# Reading a binding site around W100: a minibinder on a Myxococcia oxidase-family domain

## The site and the starting design

Let's begin with a tryptophan. It sits in a helix on the target's surface, a broad, flat, mostly apolar side chain, and it raises the question any binder here must answer: what do you put against it, and what do you put around it?

The target is a pyridoxamine 5'-phosphate oxidase N-terminal domain-containing protein from Myxococcia. The binder is a helical minibinder of 63 residues.

Target sequence: MSAFEKLAKARYVNLETYRKNGSAVQTPVWVARDDGDLVVFTNGDSYKVKRLRHNPKLRIAECSVRGALKGPWHQAIAHVVEDESRKQSAIQAIRDKYGWQMTLVDIGARLGGTKKNWAVLAIRLTGDE

Starting binder sequence: SAEFFEYLAGLTIAEIEELVKENPENEILREIYATLKKAGATDREASEVLLYIAIQIKADQQP

In silico complex, binder last:
Amino acid sequence: MSAFEKLAKARYVNLETYRKNGSAVQTPVWVARDDGDLVVFTNGDSYKVKRLRHNPKLRIAECSVRGALKGPWHQAIAHVVEDESRKQSAIQAIRDKYGWQMTLVDIGARLGGTKKNWAVLAIRLTGDE
Amino acid sequence: SAEFFEYLAGLTIAEIEELVKENPENEILREIYATLKKAGATDREASEVLLYIAIQIKADQQP
Repeated sequence: MSAFEKLAKARYVNLETYRKNGSAVQTPVWVARDDGDLVVFTNGDSYKVKRLRHNPKLRIAECSVRGALKGPWHQAIAHVVEDESRKQSAIQAIRDKYGWQMTLVDIGARLGGTKKNWAVLAIRLTGDE
Repeated sequence: SAEFFEYLAGLTIAEIEELVKENPENEILREIYATLKKAGATDREASEVLLYIAIQIKADQQP
């Protein structure tokens, strides 16, 4: 099974993104396969998105909900999906994988007082793995 | 509130499960948990989703 397939099936992946000074921030997220990409649905106003807009390089690994690693790191590049059709396809892929859990995350975020400006990240592995 | 979810993000799944049981008057917890349970979640599954939400809220604010 390829690295892509293992990551696409993982319940959580850890995204290691980088600040301007090079220090790392690791964030566990839900992930799905959409066409040839790994896709992540996230808050578009988050610092993780700001970091990726500045530096699209990241590492990705399978993890627990808190980020404890379950597999090796893979080098990758992410970009924020701007095309609405591509964005909706990715959102649907995430909803297909996580089902009822995804719907309730939307409800929970609204109850937590966070306004949603959702973004989709498209991630491609860049290593030989 | 953001402070509340930051507190939750520091708990284990089991601690969140107990927190929900011990705080039936908490409207936010009750509404989210009841919705998850109606959708078919076990207590542990609902607590894990709540933890995921809390972790996302906390992480969204990490510079």

Structures and outcomes alike were computed, not measured: each effect came from comparing how a structure prediction model scored the interfaces.

That tryptophan is the target's W100. In the starting design, the binder's L36, A39 and A41 lay against it, and L36 also reached the target's L104. A second tryptophan, the target's W30, met the binder's Y52, which also touched Y12, V29 and V65 and hydrogen-bonded through its side chain to W30's backbone. At one edge, the binder's D60 formed a salt bridge with the target's K48 and a hydrogen bond with N43. So the site has an apolar middle and a polar, charged rim.

We'll take the variants in order, each compared with the best design so far.

## The helix face at W100 and L104

The first variant combined G10S, in the binder's first helix, with L36M, in its third. It was predicted to strengthen binding, and both swaps were carried forward. The contacts don't explain why. L36 had touched the target's W100 and L104, while M36 kept only L104. S10 stayed at the margin near R66, much as G10 had, and L51 lost its contact with R66. The swaps came together, so neither can claim the gain.

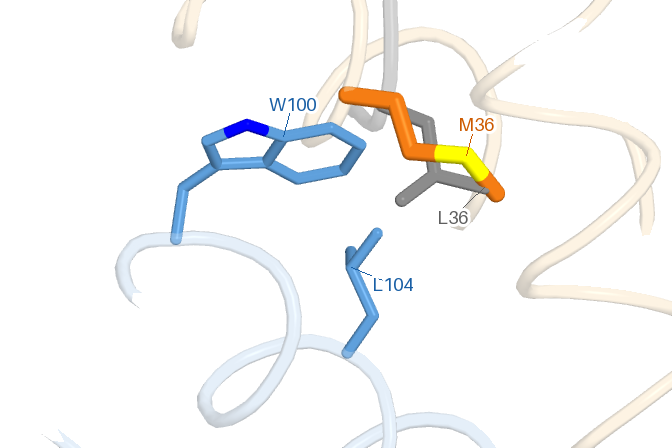
L36M beside the target's W100 and L104, with the old side chain in gray, the new one in orange and the target's residues in blue. Here and below, any dashes link polar atoms that lie close in one sampled model; the description keeps to bonds found in a majority of the models.

Next came V49I, in the binder's fourth helix. Predicted affinity was essentially unchanged, so V49 stayed. Both side chains rested on the target's Q101 and L104. Isoleucine is slightly larger but just as apolar, which probably explains why so little moved.

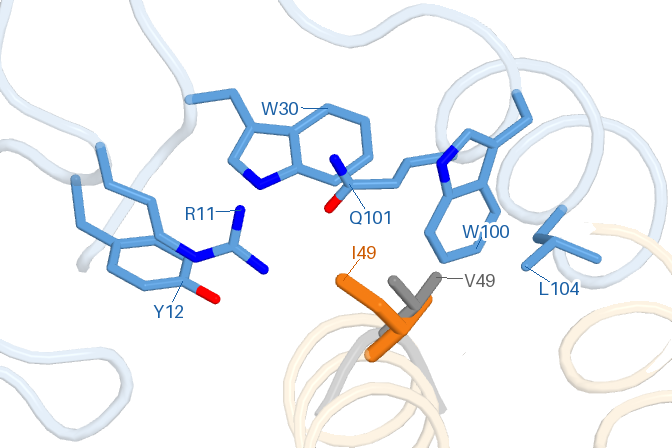
V49I near the target's W30, W100, Q101 and L104.

## The polar rim at N43 and K48

At the far end of that helix, D60H was paired with P63A in the tail. The variant came out behind in the prediction, and neither swap was kept. D60 had held the target's K48 by a salt bridge, hydrogen-bonded to N43 and lain against N43 and S46, with a backbone-to-backbone hydrogen bond to Y47. H60 kept none of that and touched only D45. A63 did what P63 had done: a backbone hydrogen bond to R19 and contact with Y47. Losing aspartate's negative charge beside K48 is a likely cause, though the pair was never separated.

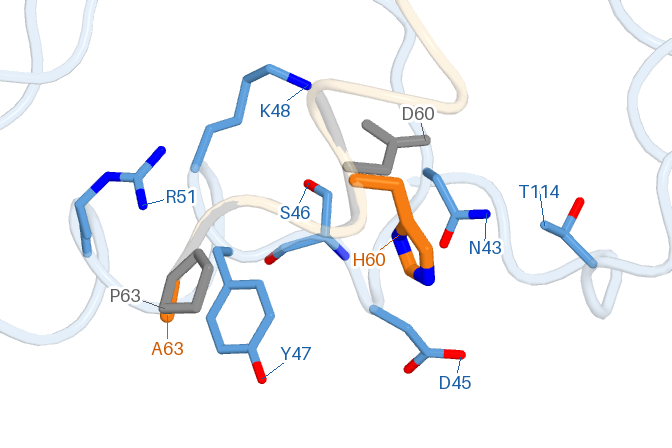
D60H and P63A near the target's N43, D45, S46, Y47 and K48.

## Where the third helix meets L104

T35V was tried alone, and it was predicted to boost binding by a large margin. V35 joined S10 and M36 in the best design so far. T35 had touched the target's L104 and I107; V35 touched T103 and L104. Valine is close to threonine in size but lacks the hydroxyl, so it may simply suit this apolar patch better.

The rest of the interface shifted too. The binder's F5 moved off G112 and onto G108 and L111, and E48 gained contact with V65. Meanwhile A9 and L11 lost their backbone hydrogen bonds to the target's R66.

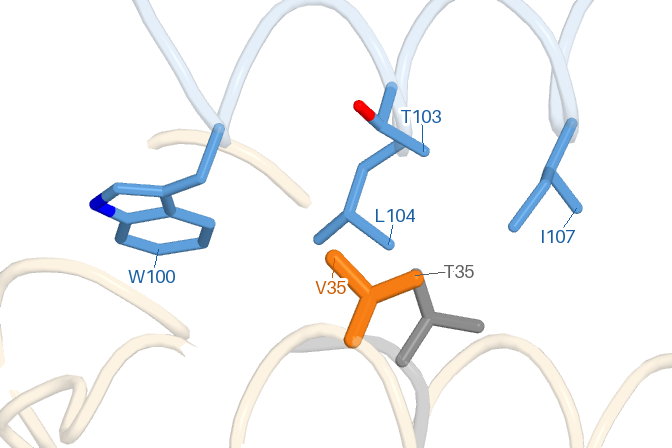
T35V near the target's W100, T103, L104 and I107.

## The pocket around W30

Now to the binder's Y52, which by this point touched the target's Y12, V29, W30, V65 and V105 and still hydrogen-bonded to W30's backbone. Y52L, tried alone, was predicted to weaken binding severely, and Y52 stayed. L52 kept Y12, W30 and V65 but lost V29, V105 and the hydrogen bond. Leucine is apolar enough for the pocket, but it has neither an aromatic ring nor a hydroxyl, and that probably cost it. The backbone hydrogen bonds from A9 and L11 to R66 returned, without rescuing the variant.

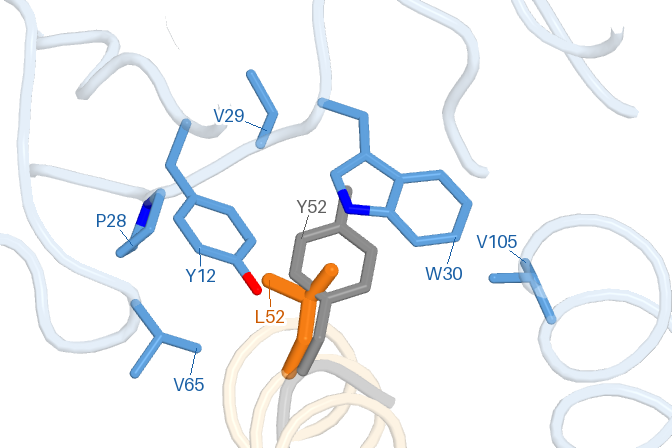
Y52L among the target's Y12, V29, W30, V65 and V105.

What about a side chain that can still hydrogen-bond? Y52Q was tried with F4M, in the first helix. The pair was predicted to destabilize the complex strongly, and both were dropped. Q52 did make a hydrogen bond, but to the backbone of the target's P28, where the binder's own Q56 lost one. It kept Y12, W30 and V65 without V29 or V105. M4, for its part, lost F4's contact with L111. Glutamine's lack of an aromatic ring fits the result, but F4M may share the blame.

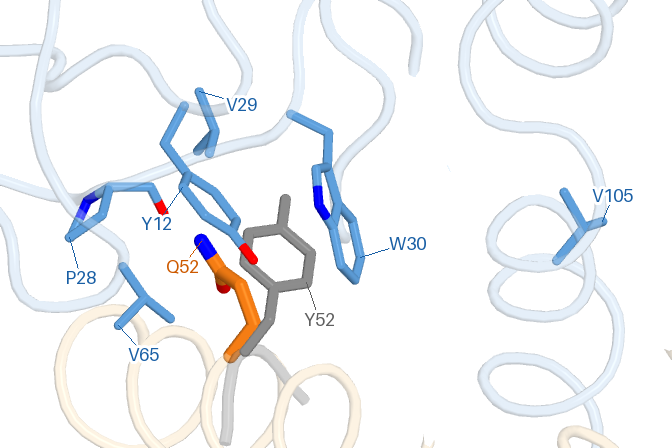
Y52Q among the target's Y12, P28, V29, W30 and V65.

A shorter amide followed: Y52N, together with E31R in the third helix. Predicted affinity was much lower, and neither swap was kept. N52 touched only the target's Y12 and V65, having lost W30 altogether. E31 had formed a salt bridge with the target's R110; R31, now carrying the same charge as R110, rested on L111 instead. The binder's E48 also lost its contacts with Y12. Asparagine is small and polar for an aromatic pocket, and the reversed charge at position 31 is a second plausible cost.

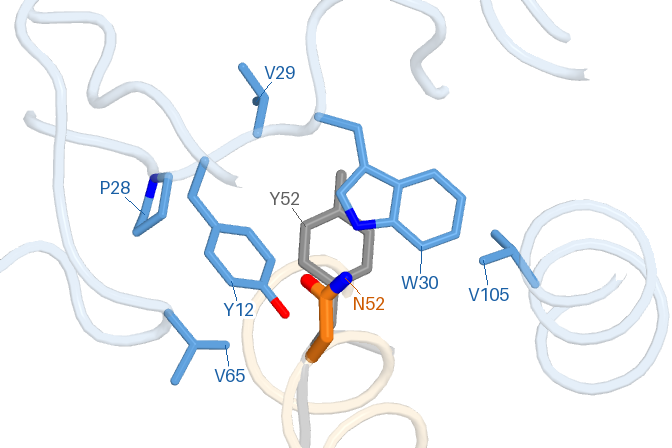
Y52N among the target's Y12, V29, W30, V65 and V105.

## From the P28 strand across to R66

One turn along the binder's fourth helix, Q56N was tried alone. It made no real difference to predicted binding, so Q56 stayed. Both side chains hydrogen-bonded to the backbone of the target's P28. They carry the same amide group, which probably accounts for the tie, even though D60 lost its packing against N43.

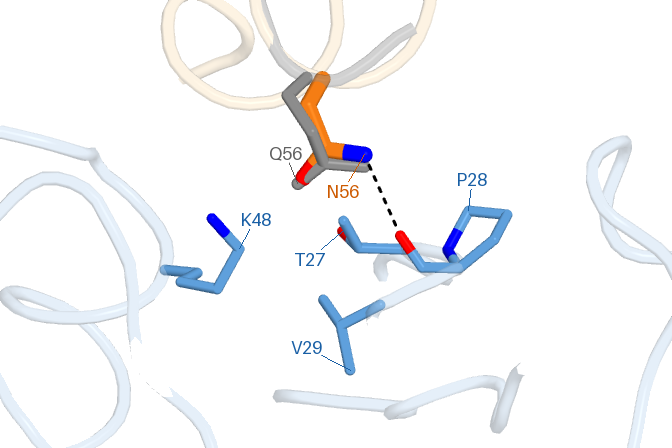
Q56N near the target's T27, P28, V29 and K48.

The next variant joined V35Y to D60M. It came out far behind in the prediction, and the best design so far stood. Y35 reached the target's W100, T103 and I107 but gave up L104. M60 lay against N43, D45 and S46, without the hydrogen bonds or the salt bridge to K48. Methionine carries no charge to offer that lysine, a likely part of the loss, but Y35 changed at the same time.

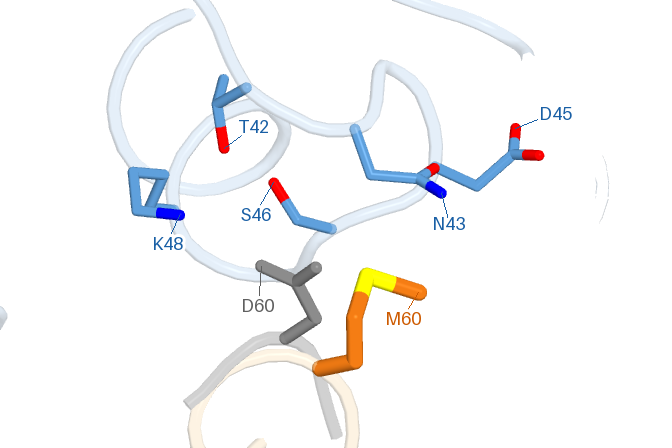
D60M near the target's N43, D45, S46 and K48.

Then V35T returned the original threonine, alongside L51Y in the fourth helix. Predicted affinity held level, and neither swap was adopted. T35 touched T103 and L104, just as V35 had. Y51 kept L51's contact with the target's R66, adding a hydrogen bond to it and contact with V65, while the binder's I55 lost P28 and R66. Perhaps tyrosine's added polar contact offset a cost at position 35. The pair can't settle that, and it leaves valine's advantage less certain than it first looked.

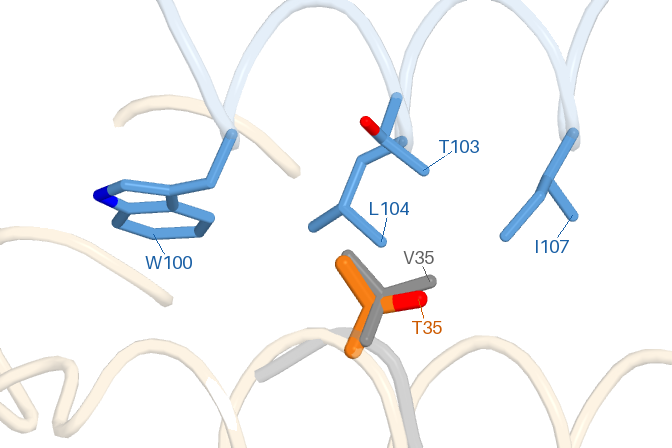
V35T near the target's W100, T103, L104 and I107.

## Y12, V65 and the neighboring helix

M36N was combined with E48N, two asparagines on different helices. The variant was predicted to diminish binding greatly, and M36 and E48 stayed. N36 touched the target's W100 as well as L104, one residue more than M36 had. N48 kept the hydrogen bond to Y12 but lost E48's packing against Y12 and V65. A polar amide facing L104 seems a poor match, and the shorter side chain at 48 may also have hurt. Neither effect was isolated.

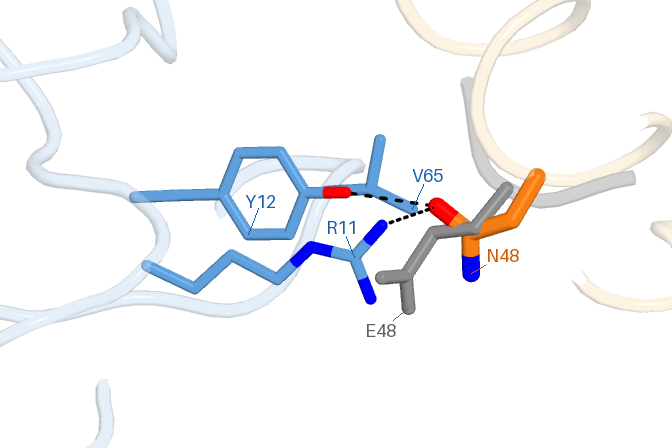
E48N near the target's R11, Y12 and V65.

V49I came back, this time with I57F, further along the same helix. The pair came out ahead in the prediction, and both swaps were carried forward. I49 touched the same target residues as V49: W30, W100, Q101 and L104. I57 had made no steady contact, whereas F57 lay against the target's G108 and G112. Since V49I alone had changed little earlier, the larger aromatic side chain at 57 is the likelier source of the gain, though the two may work together.

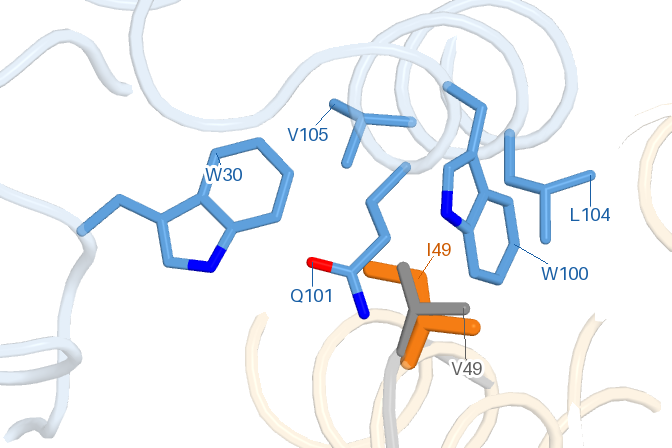
V49I near the target's W30, W100, Q101 and L104.

## Back along the rim, and over to L111

D60E kept the negative charge and added length. Tried alone, it was predicted to destabilize the complex badly, so D60 stayed. E60 still hydrogen-bonded to the target's N43 and touched N43 and S46, but the salt bridge to K48 and the backbone hydrogen bond with Y47 were gone. Charge alone evidently wasn't enough in the model; glutamate's extra length probably fits this spot less well.

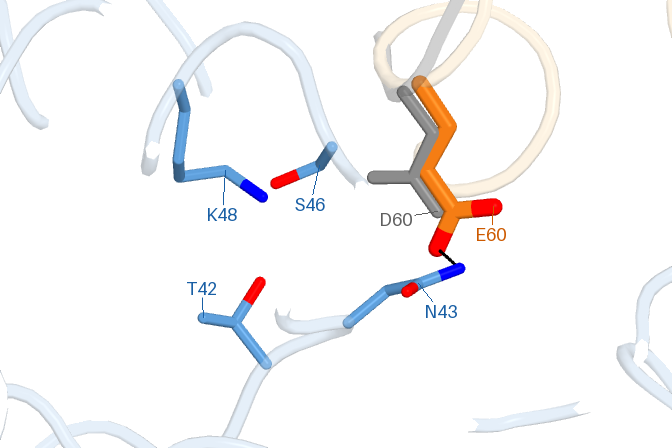
D60E near the target's N43, S46 and K48.

A39M and I53S were tried together. Predicted affinity was lower, and both were rejected. M39 still met the target's W100, as A39 had. I53 had rested on L104 and V105, while S53 had only marginal contact with L104. A small polar serine among apolar neighbors is a reasonable suspect, but A39M can't be cleared.

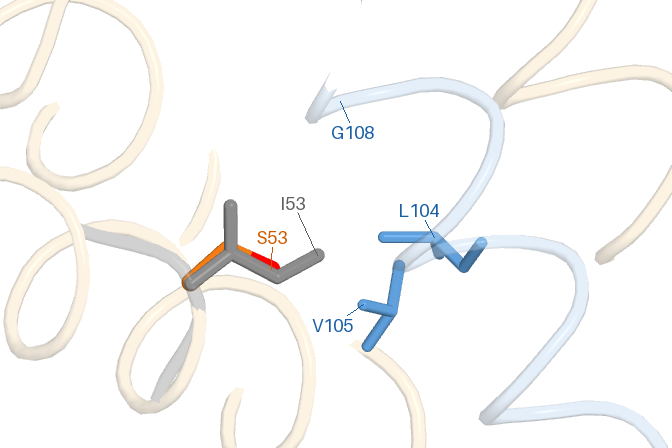
I53S near the target's L104, V105 and G108.

V35Y reappeared, now with Q62Y in the tail. The variant was predicted to weaken binding, and V35 and Q62 were retained. Y35 gained W100 and a hydrogen bond to the target's T103 but lost L104. Y62 matched Q62, with contact to V25 and a backbone hydrogen bond to R51. Tyrosine's bulk may suit position 35 poorly, despite the new hydrogen bond.

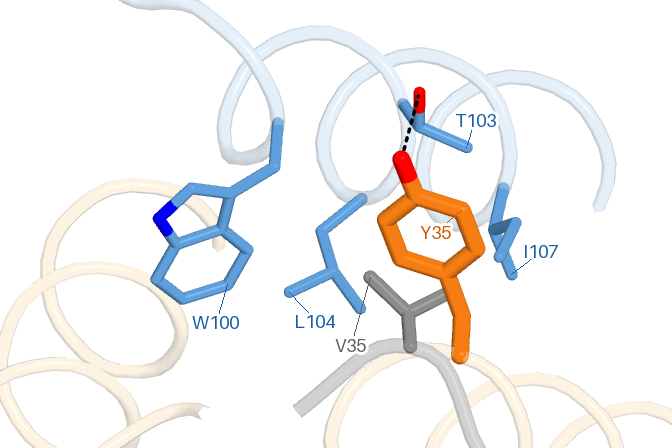
V35Y near the target's W100, T103 and L104.

F5Y was joined by A41R, at the loop beside W100. This variant fell far behind in the prediction, and neither swap was taken up. F5 had touched the target's G108 and L111; Y5 kept only L111. R41 still lay against W100, as A41 had. Tyrosine's added hydroxyl may be unwelcome on that apolar surface, but the arginine's share is unknown.

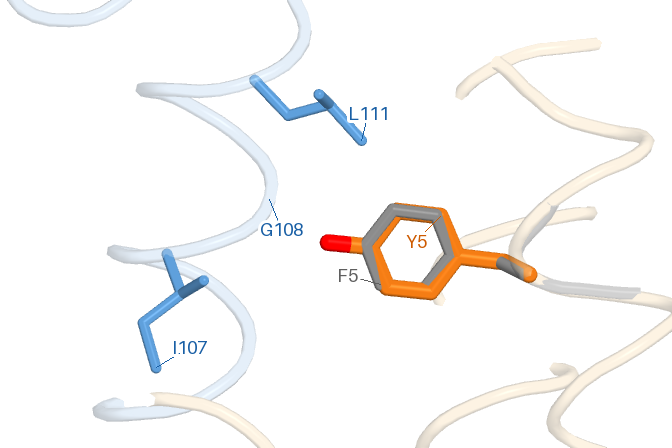
F5Y near the target's I107, G108 and L111.

M36F and A41I put more apolar bulk around W100. The pair was predicted to destabilize the complex, so M36 and A41 stayed. F36 touched both W100 and L104, and I41 kept A41's contact with W100. The binder's E45 lost its own contact there. That is a small change, and the contacts don't really explain the result.

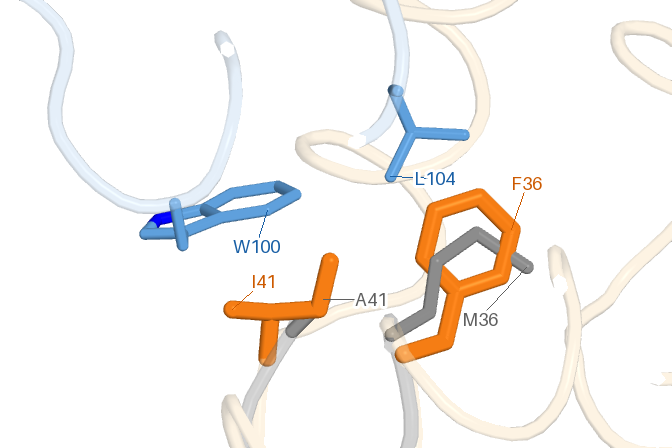
M36F and A41I near the target's W100 and L104.

The overall best, then, was the design that gained V49I and I57F, with G10S, L36M and T35V already in place. Its predicted affinity was far higher than the starting design's.

Final binder sequence: SAEFFEYLASLTIAEIEELVKENPENEILREIYAVMKKAGATDREASEILLYIAIQFKADQQP

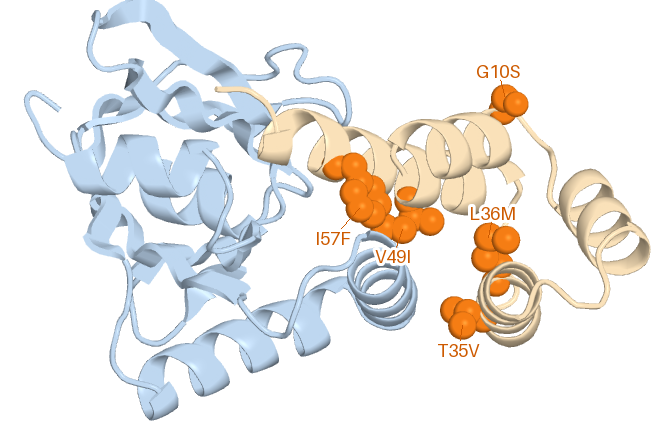
The whole final complex, with the target in pale blue, the binder in pale orange and the side chains that differ from the start as orange spheres.

## What this target wants from a binder

The predictions favor tyrosine at binder position 52, where an aromatic ring and a side-chain hydrogen bond both serve the pocket around the target's W30. Leucine failed there on its own; the two amides failed in company.

They favor aspartate at 60, facing K48 and N43. Glutamate alone lost heavily, so keep both the charge and the short length. Histidine and methionine also fell behind, each in a pair.

Against L104, they favor compact apolar side chains: valine at 35, with some doubt about its edge over threonine, and methionine at 36. Avoid tyrosine at 35, and be wary of asparagine or phenylalanine at 36. Position 49 accepts valine or isoleucine, and 53 probably wants to stay apolar.

Phenylalanine looks right at 5, and probably at 57, near the target's glycines. At 56, either amide serves P28's backbone. Glutamate at 31 and 48 is the cautious choice, facing R110 and Y12 respectively.

Finally, don't just count contacts. Several variants touched more of W100 and still lost ground in the prediction. What this site seems to reward is apolar fit in the middle and precise polar partners at the rim.